# Tuning a minibinder against a Pseudanabaena nucleotidyltransferase domain

The starting design is a 66-residue helical minibinder that lies against a nucleotidyltransferase domain-containing protein from Pseudanabaena. Every structure and outcome here is computed, and none has been tested experimentally.

Target sequence: MSKTALELTLHERKAYCPARNLDSLQDEARWTEAWKIVHKIASLLRDRYRTKQIIVFGSLTNKERFTRYSDIDLAISGLTFKQFYQAVDDIELLARDFKVDLVNLDRCRQSVAERINREGLAI

Starting binder: SYYPSREFFKLMRKIVKRFDAAKTKEAKKKLIKDVKRKLENGEFDGFSEEEKENMRALIKELEEEL

Here is the predicted structure of the unmutated complex.
């Protein structure tokens, strides 16, 4: 009797690539949670501040590049300097165990703003 | 790069927190005066010119709020 494909069990498939499958599931779950946090941050920015633009950039825009160790990269405009640093504090509390790196589009160099606008995802 | 130094970012957050926490206009003025004095004395010269210009812009905004 020959062994069929069905007799290659879940056990044999797990033994083949168990660590890779767990890592990919953790990375995907982290990516999904990061986007949930981003949407909460966007709501806070719109509700508490008169934010003009919110742009997600970096690895969060590409699921295949995002890992459980990745930061959330955001760029925003329409805040005063004081409001920007107040928003950093508010965002840090909301983000829990995510590190959120925040760019002020109104104060960065034009080349940086252009790159973020070109490569980022406006939300 | 896209980001200021970690040390600069912490300092800017601290200035805003202290300004908001100050209970009187005179305490807010004293904070601004102290930051200006440190800029003039070179105490922040470890930061880039771009970072120092952003600090001056923050201070101008805070003065205008008073």
């Amino acid at each position: 009797m020959s062994k069929t494909a069905l007799e290659l069990t879940l056990h044999e498939r797990k033994a083949y690539c168990p660590a890779r499958n767990l890592d990919s599931l953790q990375d995907e779950a982290r990516w999904t949670e990061a986007w949930k946090i981003v949407h909460k941050i966007a709501s806070l920015l719109r509700d508490r501040y008169r934010t003009k633009q919110i742009i997600v950039f970096g690895s969060l825009t590409n699921k295949e590049r995002f890992t459980r160790y990745s930061d959330i990269d955001l760029a925003i405009s329409g805040l005063t300097f004081k409001q920007f640093y107040q928003a950093v504090d508010d965002i840090e509390l909301l983000a829990r165990d995510f590190k959120v790196d925040l760019v002020n589009l109104d104060r960065c160099r034009q080349s940086v703003a252009e790159r973020i606008n070109r490569e980022g995802l406006a939300i | 790069s896209y980001y200021p130094s970690r040390e600069f970012f912490k300092l800017m957050r601290k200035i805003v927190k202290r300004f908001d926490a100050a209970k009187t206009k005179e305490a807010k003025k004293k904070l601004i005066k102290d930051v200006k004095r440190k800029l003039e004395n070179g105490e922040f010269d470890g930061f880039s010119e771009e970072e120092k210009e952003n600090m001056r812009a923050l201070i101008k905004e805070l003065e205008e709020e008073l």

The binder's first and third helices rest on a target helix bearing Phe81, Lys82, Tyr85 and Val88, with acidic Asp89 and Glu92 farther along. In the binder's opening loop, Tyr2 reaches the target's Phe57, Val112 and Arg115, while Tyr3 covers the strand from Asp101 to Val103.

Each mutant is compared with the parent sequence, meaning the best design so far, which is replaced only when a mutant improves on it. All changes are in the binder.

## 1. Position 4

When proline 4 is changed to asparagine, binding is predicted to weaken sharply. Pro4 has no steady target contact, and Asn4 only grazes the target's Tyr85. Elsewhere, the binder's Val16, Glu61 and Glu65 lose contacts. Proline's rigid ring may help by holding the loop in shape.

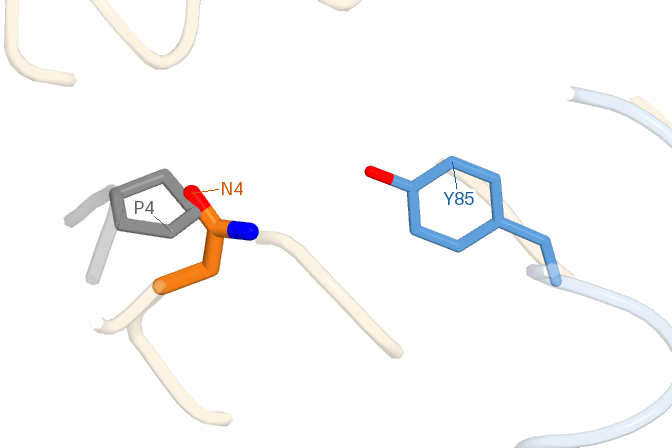
Proline 4 to asparagine near Tyr85, with the old side chain gray, the new one orange and target residues blue. Throughout, dashed lines are the polar contacts of just the one model drawn; the text goes by what most predictions agree on, which may be fewer bonds.

## 2. Positions 3 and 9

Changing tyrosine 3 to methionine and phenylalanine 9 to asparagine seems to hurt predicted binding. Met3 stays on the target strand but has no hydroxyl to hydrogen-bond with Asp73. Polar Asn9 keeps the target's Tyr85 while losing Phe84 and Val88. Either change could be responsible.

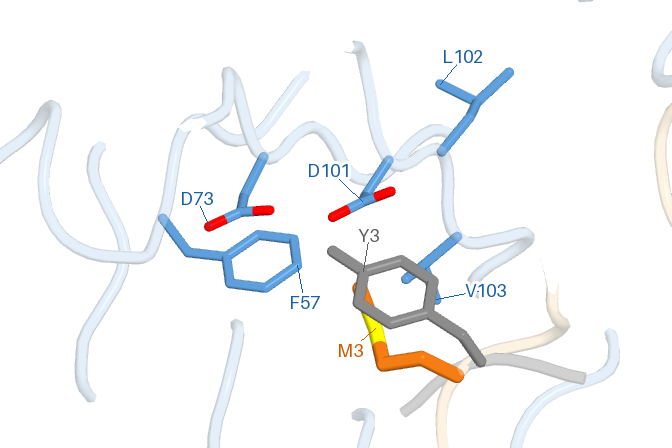
Tyrosine 3 to methionine, with target residues Phe57, Asp73 and Asp101 to Val103.

## 3. Positions 12, 58 and 61

Together, methionine 12 to tyrosine, leucine 58 to methionine and glutamate 61 to phenylalanine are highly unfavorable for predicted binding. All three original residues touch the target's Phe81, and the mutant cannot be placed reliably. Adding aromatic rings may crowd this area, but no single change can be blamed.

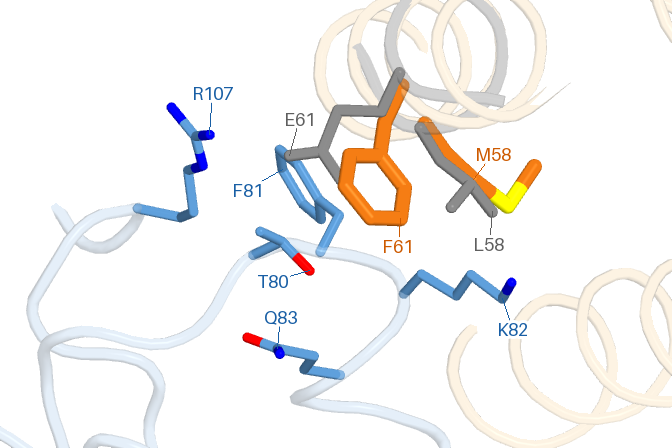
Glutamate 61 to phenylalanine and leucine 58 to methionine, overlaid on the parent's pose near target residues Thr80, Phe81 and Lys82.

## 4. Position 57

Changing alanine 57 to glycine leaves modelled binding about the same. The alanine's methyl group rests on the target's Phe81, which glycine hardly reaches. That small contact appears dispensable, though the parent sequence stays.

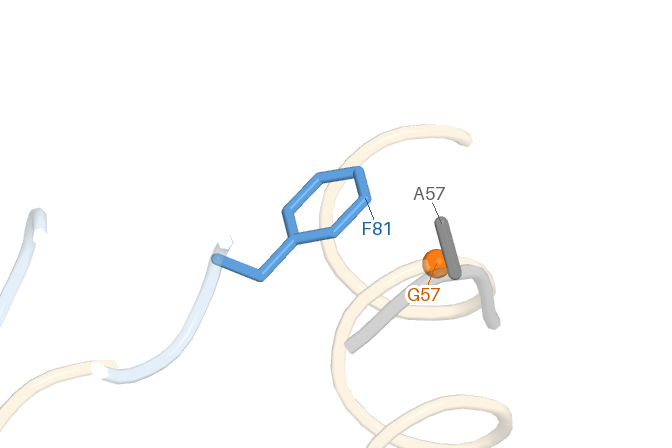
Alanine 57 to glycine beside the target's Phe81.

## 5. Position 12

Applied to the parent sequence, methionine 12 to leucine is predicted to be roughly neutral. Leucine gives up the target's Phe81 but keeps Tyr85, so a similarly sized hydrophobic side chain seems sufficient. The change is not kept.

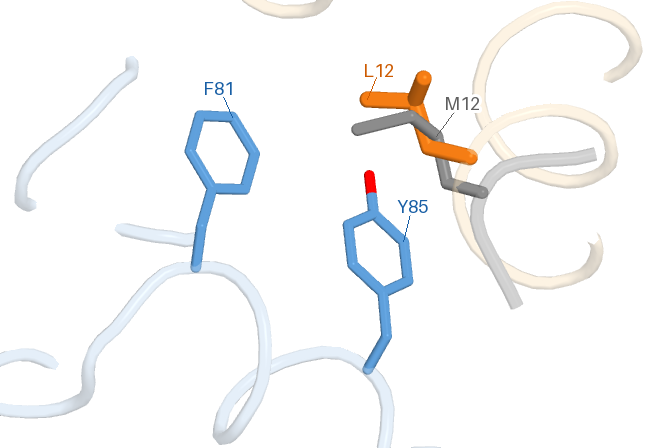
Methionine 12 to leucine, with the target's Phe81 and Tyr85.

## 6. Positions 9 and 12

When phenylalanine 9 becomes valine and methionine 12 becomes tryptophan, binding is expected to weaken greatly. Val9 loses the target's Phe84 and Trp12 loses Phe81, although both still meet Tyr85. The binder's Tyr2 also loses its hydrogen bond to Arg115, suggesting a disturbance that spreads to the loop.

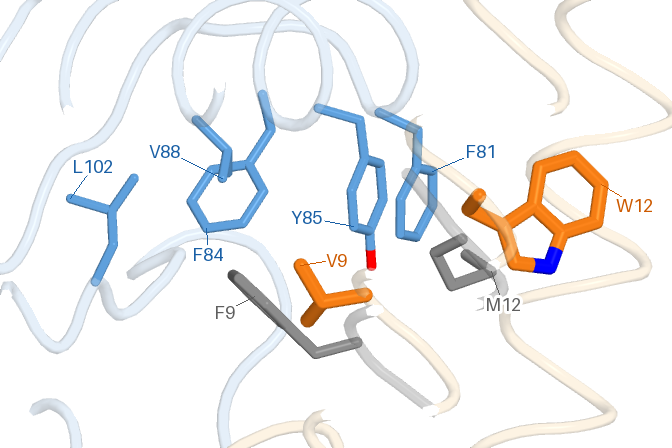
Phenylalanine 9 to valine and methionine 12 to tryptophan, near the target's Phe81, Phe84, Tyr85 and Val88.

## 7. Position 3

Changing tyrosine 3 to alanine appears to harm modelled binding. Alanine touches only the target's Asp101, giving up Leu102, Val103 and the hydrogen bond to Asp73. In this parent sequence, nothing seems to make up for the loss.

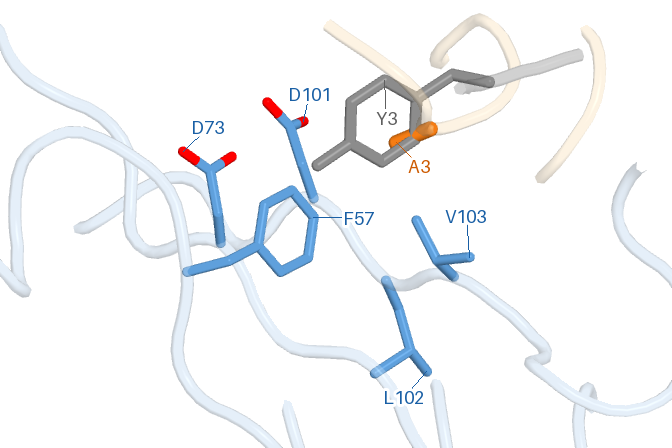
Tyrosine 3 to alanine, with target residues Phe57, Asp73 and Asp101 to Val103.

## 8. Position 61

The change of glutamate 61 to alanine is strongly unfavorable in the prediction. Glutamate lies against the target's Thr80 and Phe81 and hydrogen-bonds to the backbone of Phe81 and Lys82, whereas alanine merely brushes Phe81. A carboxylate suits the exposed backbone amides at the start of a helix, so Glu61 probably anchors the binder by capping this one.

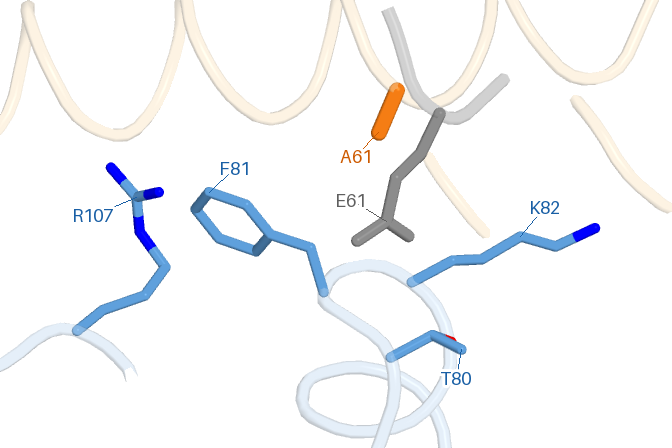
Glutamate 61 to alanine, facing the target's Thr80, Phe81 and Lys82.

## 9. Position 13

Changing arginine 13 to glycine weakens predicted binding. Arginine lies across the target's Val88 and forms salt bridges with Asp89 and Glu92. Glycine leaves this acidic patch without those pairings and may also loosen the binder's helix.

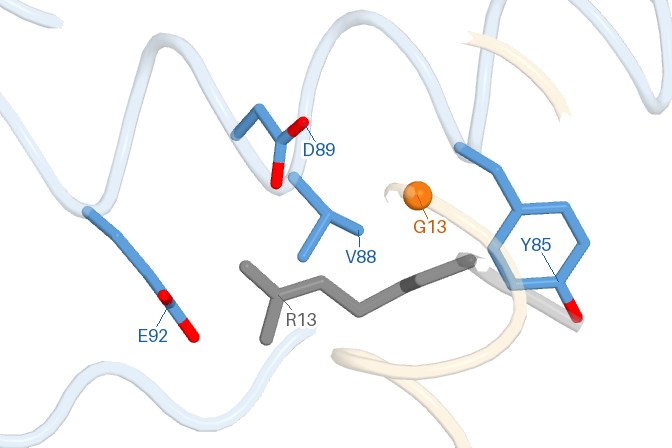
Arginine 13 to glycine, with the target's Tyr85, Val88, Asp89 and Glu92.

## 10. Position 2

In the parent sequence, tyrosine 2 to histidine heavily disfavors computed binding. Histidine keeps the target's Val112 but loses Phe57, and it hydrogen-bonds to Arg109 instead of Arg115. The neighboring Tyr3 loses contacts too. The smaller, more polar ring probably fills this hydrophobic site poorly.

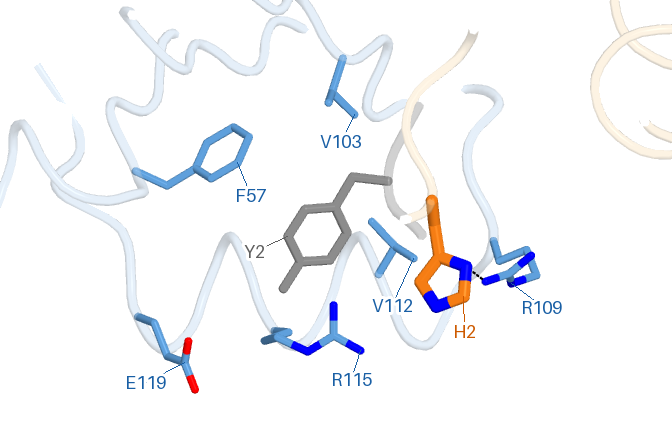
Tyrosine 2 to histidine among the target's Phe57, Arg109, Val112 and Arg115.

## 11. Positions 2, 20 and 61

When tyrosine 2 to tryptophan, aspartate 20 to alanine and glutamate 61 to valine are combined, predicted binding falls steeply, and no dependable bound arrangement emerges. Alanine cannot reproduce Asp20's bonds to the target's Lys82 and Gln86, valine cannot cap a helix, and tryptophan needs more room. Losing Glu61 might suffice, as mutant 8 suggests, but the effects are not separated.

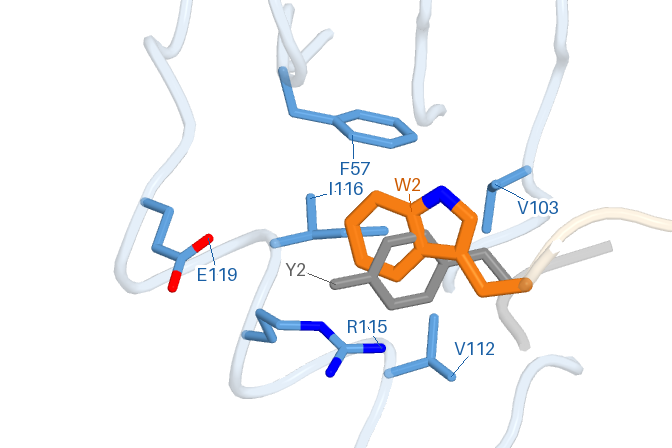
Tyrosine 2 to tryptophan, with the target's Phe57, Val112, Arg115 and Ile116.

## 12. Position 9

Changing phenylalanine 9 to valine alone seems to help predicted binding, and this mutant becomes the parent sequence. Valine loses the target's Phe84 and only skims Tyr85 and Val88, so the contacts do not explain the gain. The result does point to Trp12 as the trouble in mutant 6.

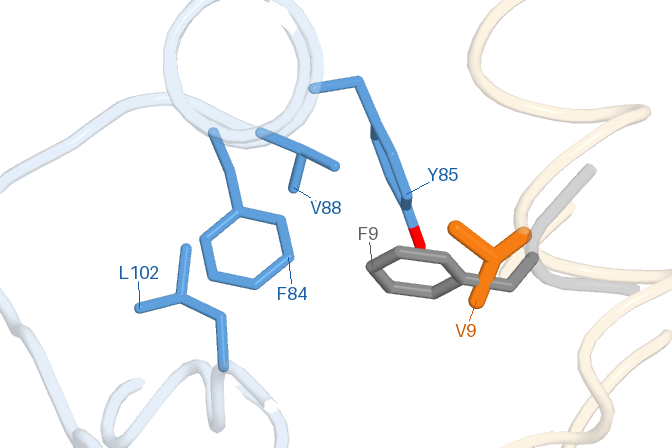
Phenylalanine 9 to valine, near the target's Phe84, Tyr85 and Val88.

## 13. Positions 6 and 57

The pair arginine 6 to aspartate and alanine 57 to glycine is favorable for modelled binding, and both are carried forward. Arg6 has no steady partner, whereas Asp6 forms a salt bridge with the target's Lys99. Gly57 again has little contact with Phe81. Because it was neutral in the starting design, the new charge pair is the likelier source of the gain.

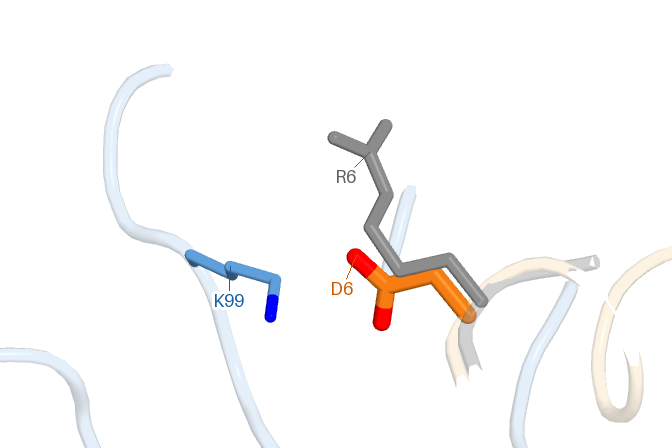
Arginine 6 to aspartate beside the target's Lys99.

## 14. Position 8

Changing phenylalanine 8 to asparagine leaves predicted binding essentially unchanged. The ring only grazes the target's Tyr85, and asparagine makes no lasting contact, consistent with a position at the interface's edge. The parent sequence keeps Phe8.

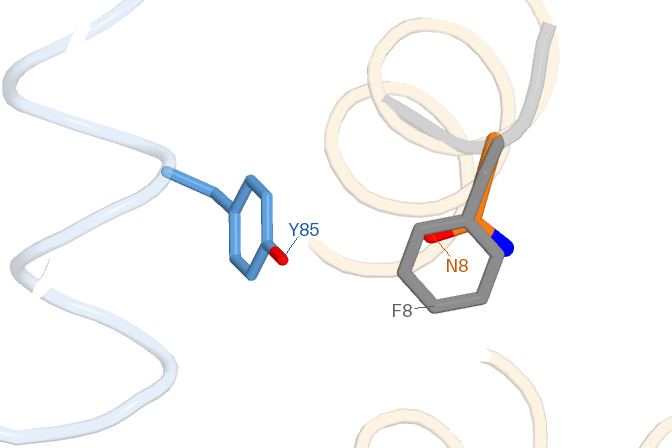
Phenylalanine 8 to asparagine near the target's Tyr85.

## 15. Positions 12 and 58

Applied together, methionine 12 to leucine and leucine 58 to tyrosine strongly disfavor predicted binding. Leu12 preserves the contact with the target's Tyr85. Tyr58 keeps Phe81 but loses Lys82, and the binder's Glu61 loses a hydrogen bond to Thr80. Since Leu12 was tolerated earlier, the bulky tyrosine is the main suspect.

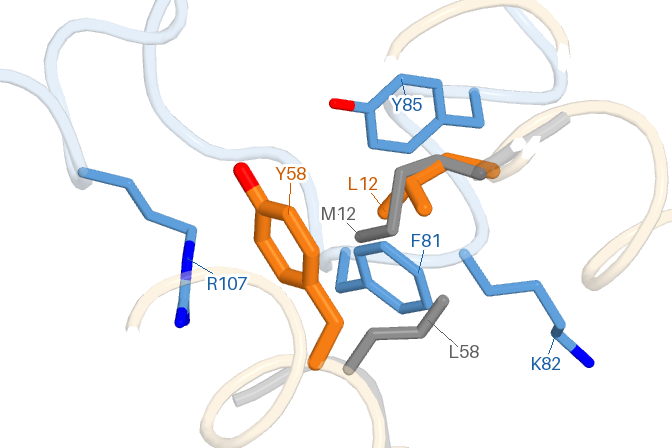
Leucine 58 to tyrosine and methionine 12 to leucine, with the target's Phe81, Lys82 and Tyr85.

## 16. Positions 3, 17 and 58

When tyrosine 3 to alanine, lysine 17 to arginine and leucine 58 to methionine are applied, binding is predicted to strengthen, and all three are kept. Ala3 again touches only the target's Asp101, and Arg17 maintains lysine's salt bridge with Asp89. Flexible Met58 keeps Phe81 and trades Lys82 for Tyr85, which the binder's Val16 now also meets. Ala3 alone hurt the starting design, so the other changes may compensate, or the altered parent may depend less on Tyr3.

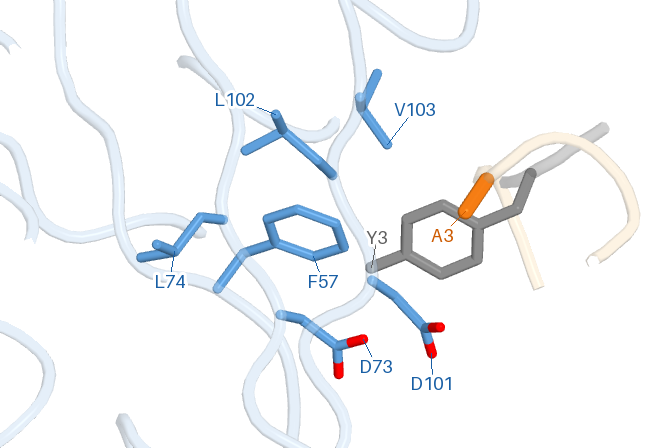
Tyrosine 3 to alanine, with target residues Phe57, Asp73 and Asp101 to Val103.

## The resulting design

Mutant 16 is the best design overall, with a confidently modelled interface and far better predicted binding than the start. Its new residues are Ala3, Asp6, Val9, Arg17, Gly57 and Met58.

Final binder: SYAPSDEFVKLMRKIVRRFDAAKTKEAKKKLIKDVKRKLENGEFDGFSEEEKENMRGMIKELEEEL

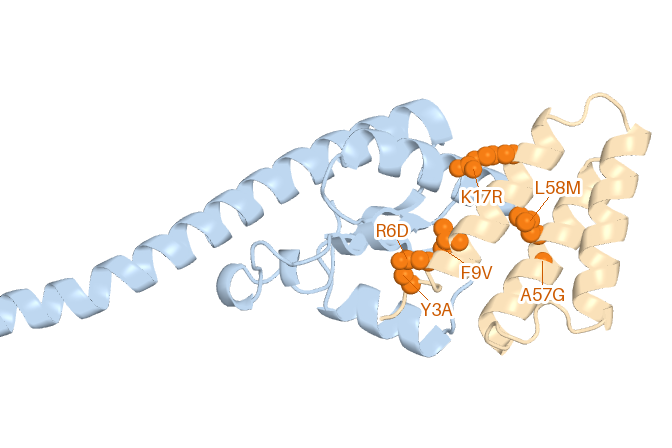
The final complex, with the target pale blue, the binder pale orange and the changed side chains as orange spheres.

## What this target wants

The predictions favor a glutamate at binder position 61 to cap the target helix at Phe81 and Lys82. They also favor tyrosine at position 2, against the target's Phe57, Val112 and Arg115, and proline at position 4, probably for loop shape.

Around the target's Phe81 and Tyr85, moderately sized hydrophobic side chains fare best: valine at binder position 9, methionine or leucine at 12, and methionine at 58 in the best design. Every mutant with an aromatic ring at 12 or 58 fares much worse, though always alongside other changes.

Complementary charges complete the modelled interface. The binder's Arg13 and Arg17 face the acidic patch of Asp89 and Glu92, Asp6 pairs with Lys99, and Asp20 and Glu65 pair with Lys82. Positions 8 and 57 appear tolerant, and the value of Tyr3 seems to depend on context. The predictions argue against replacing Tyr2, Pro4, Arg13 or Glu61, and against crowding the hydrophobic center.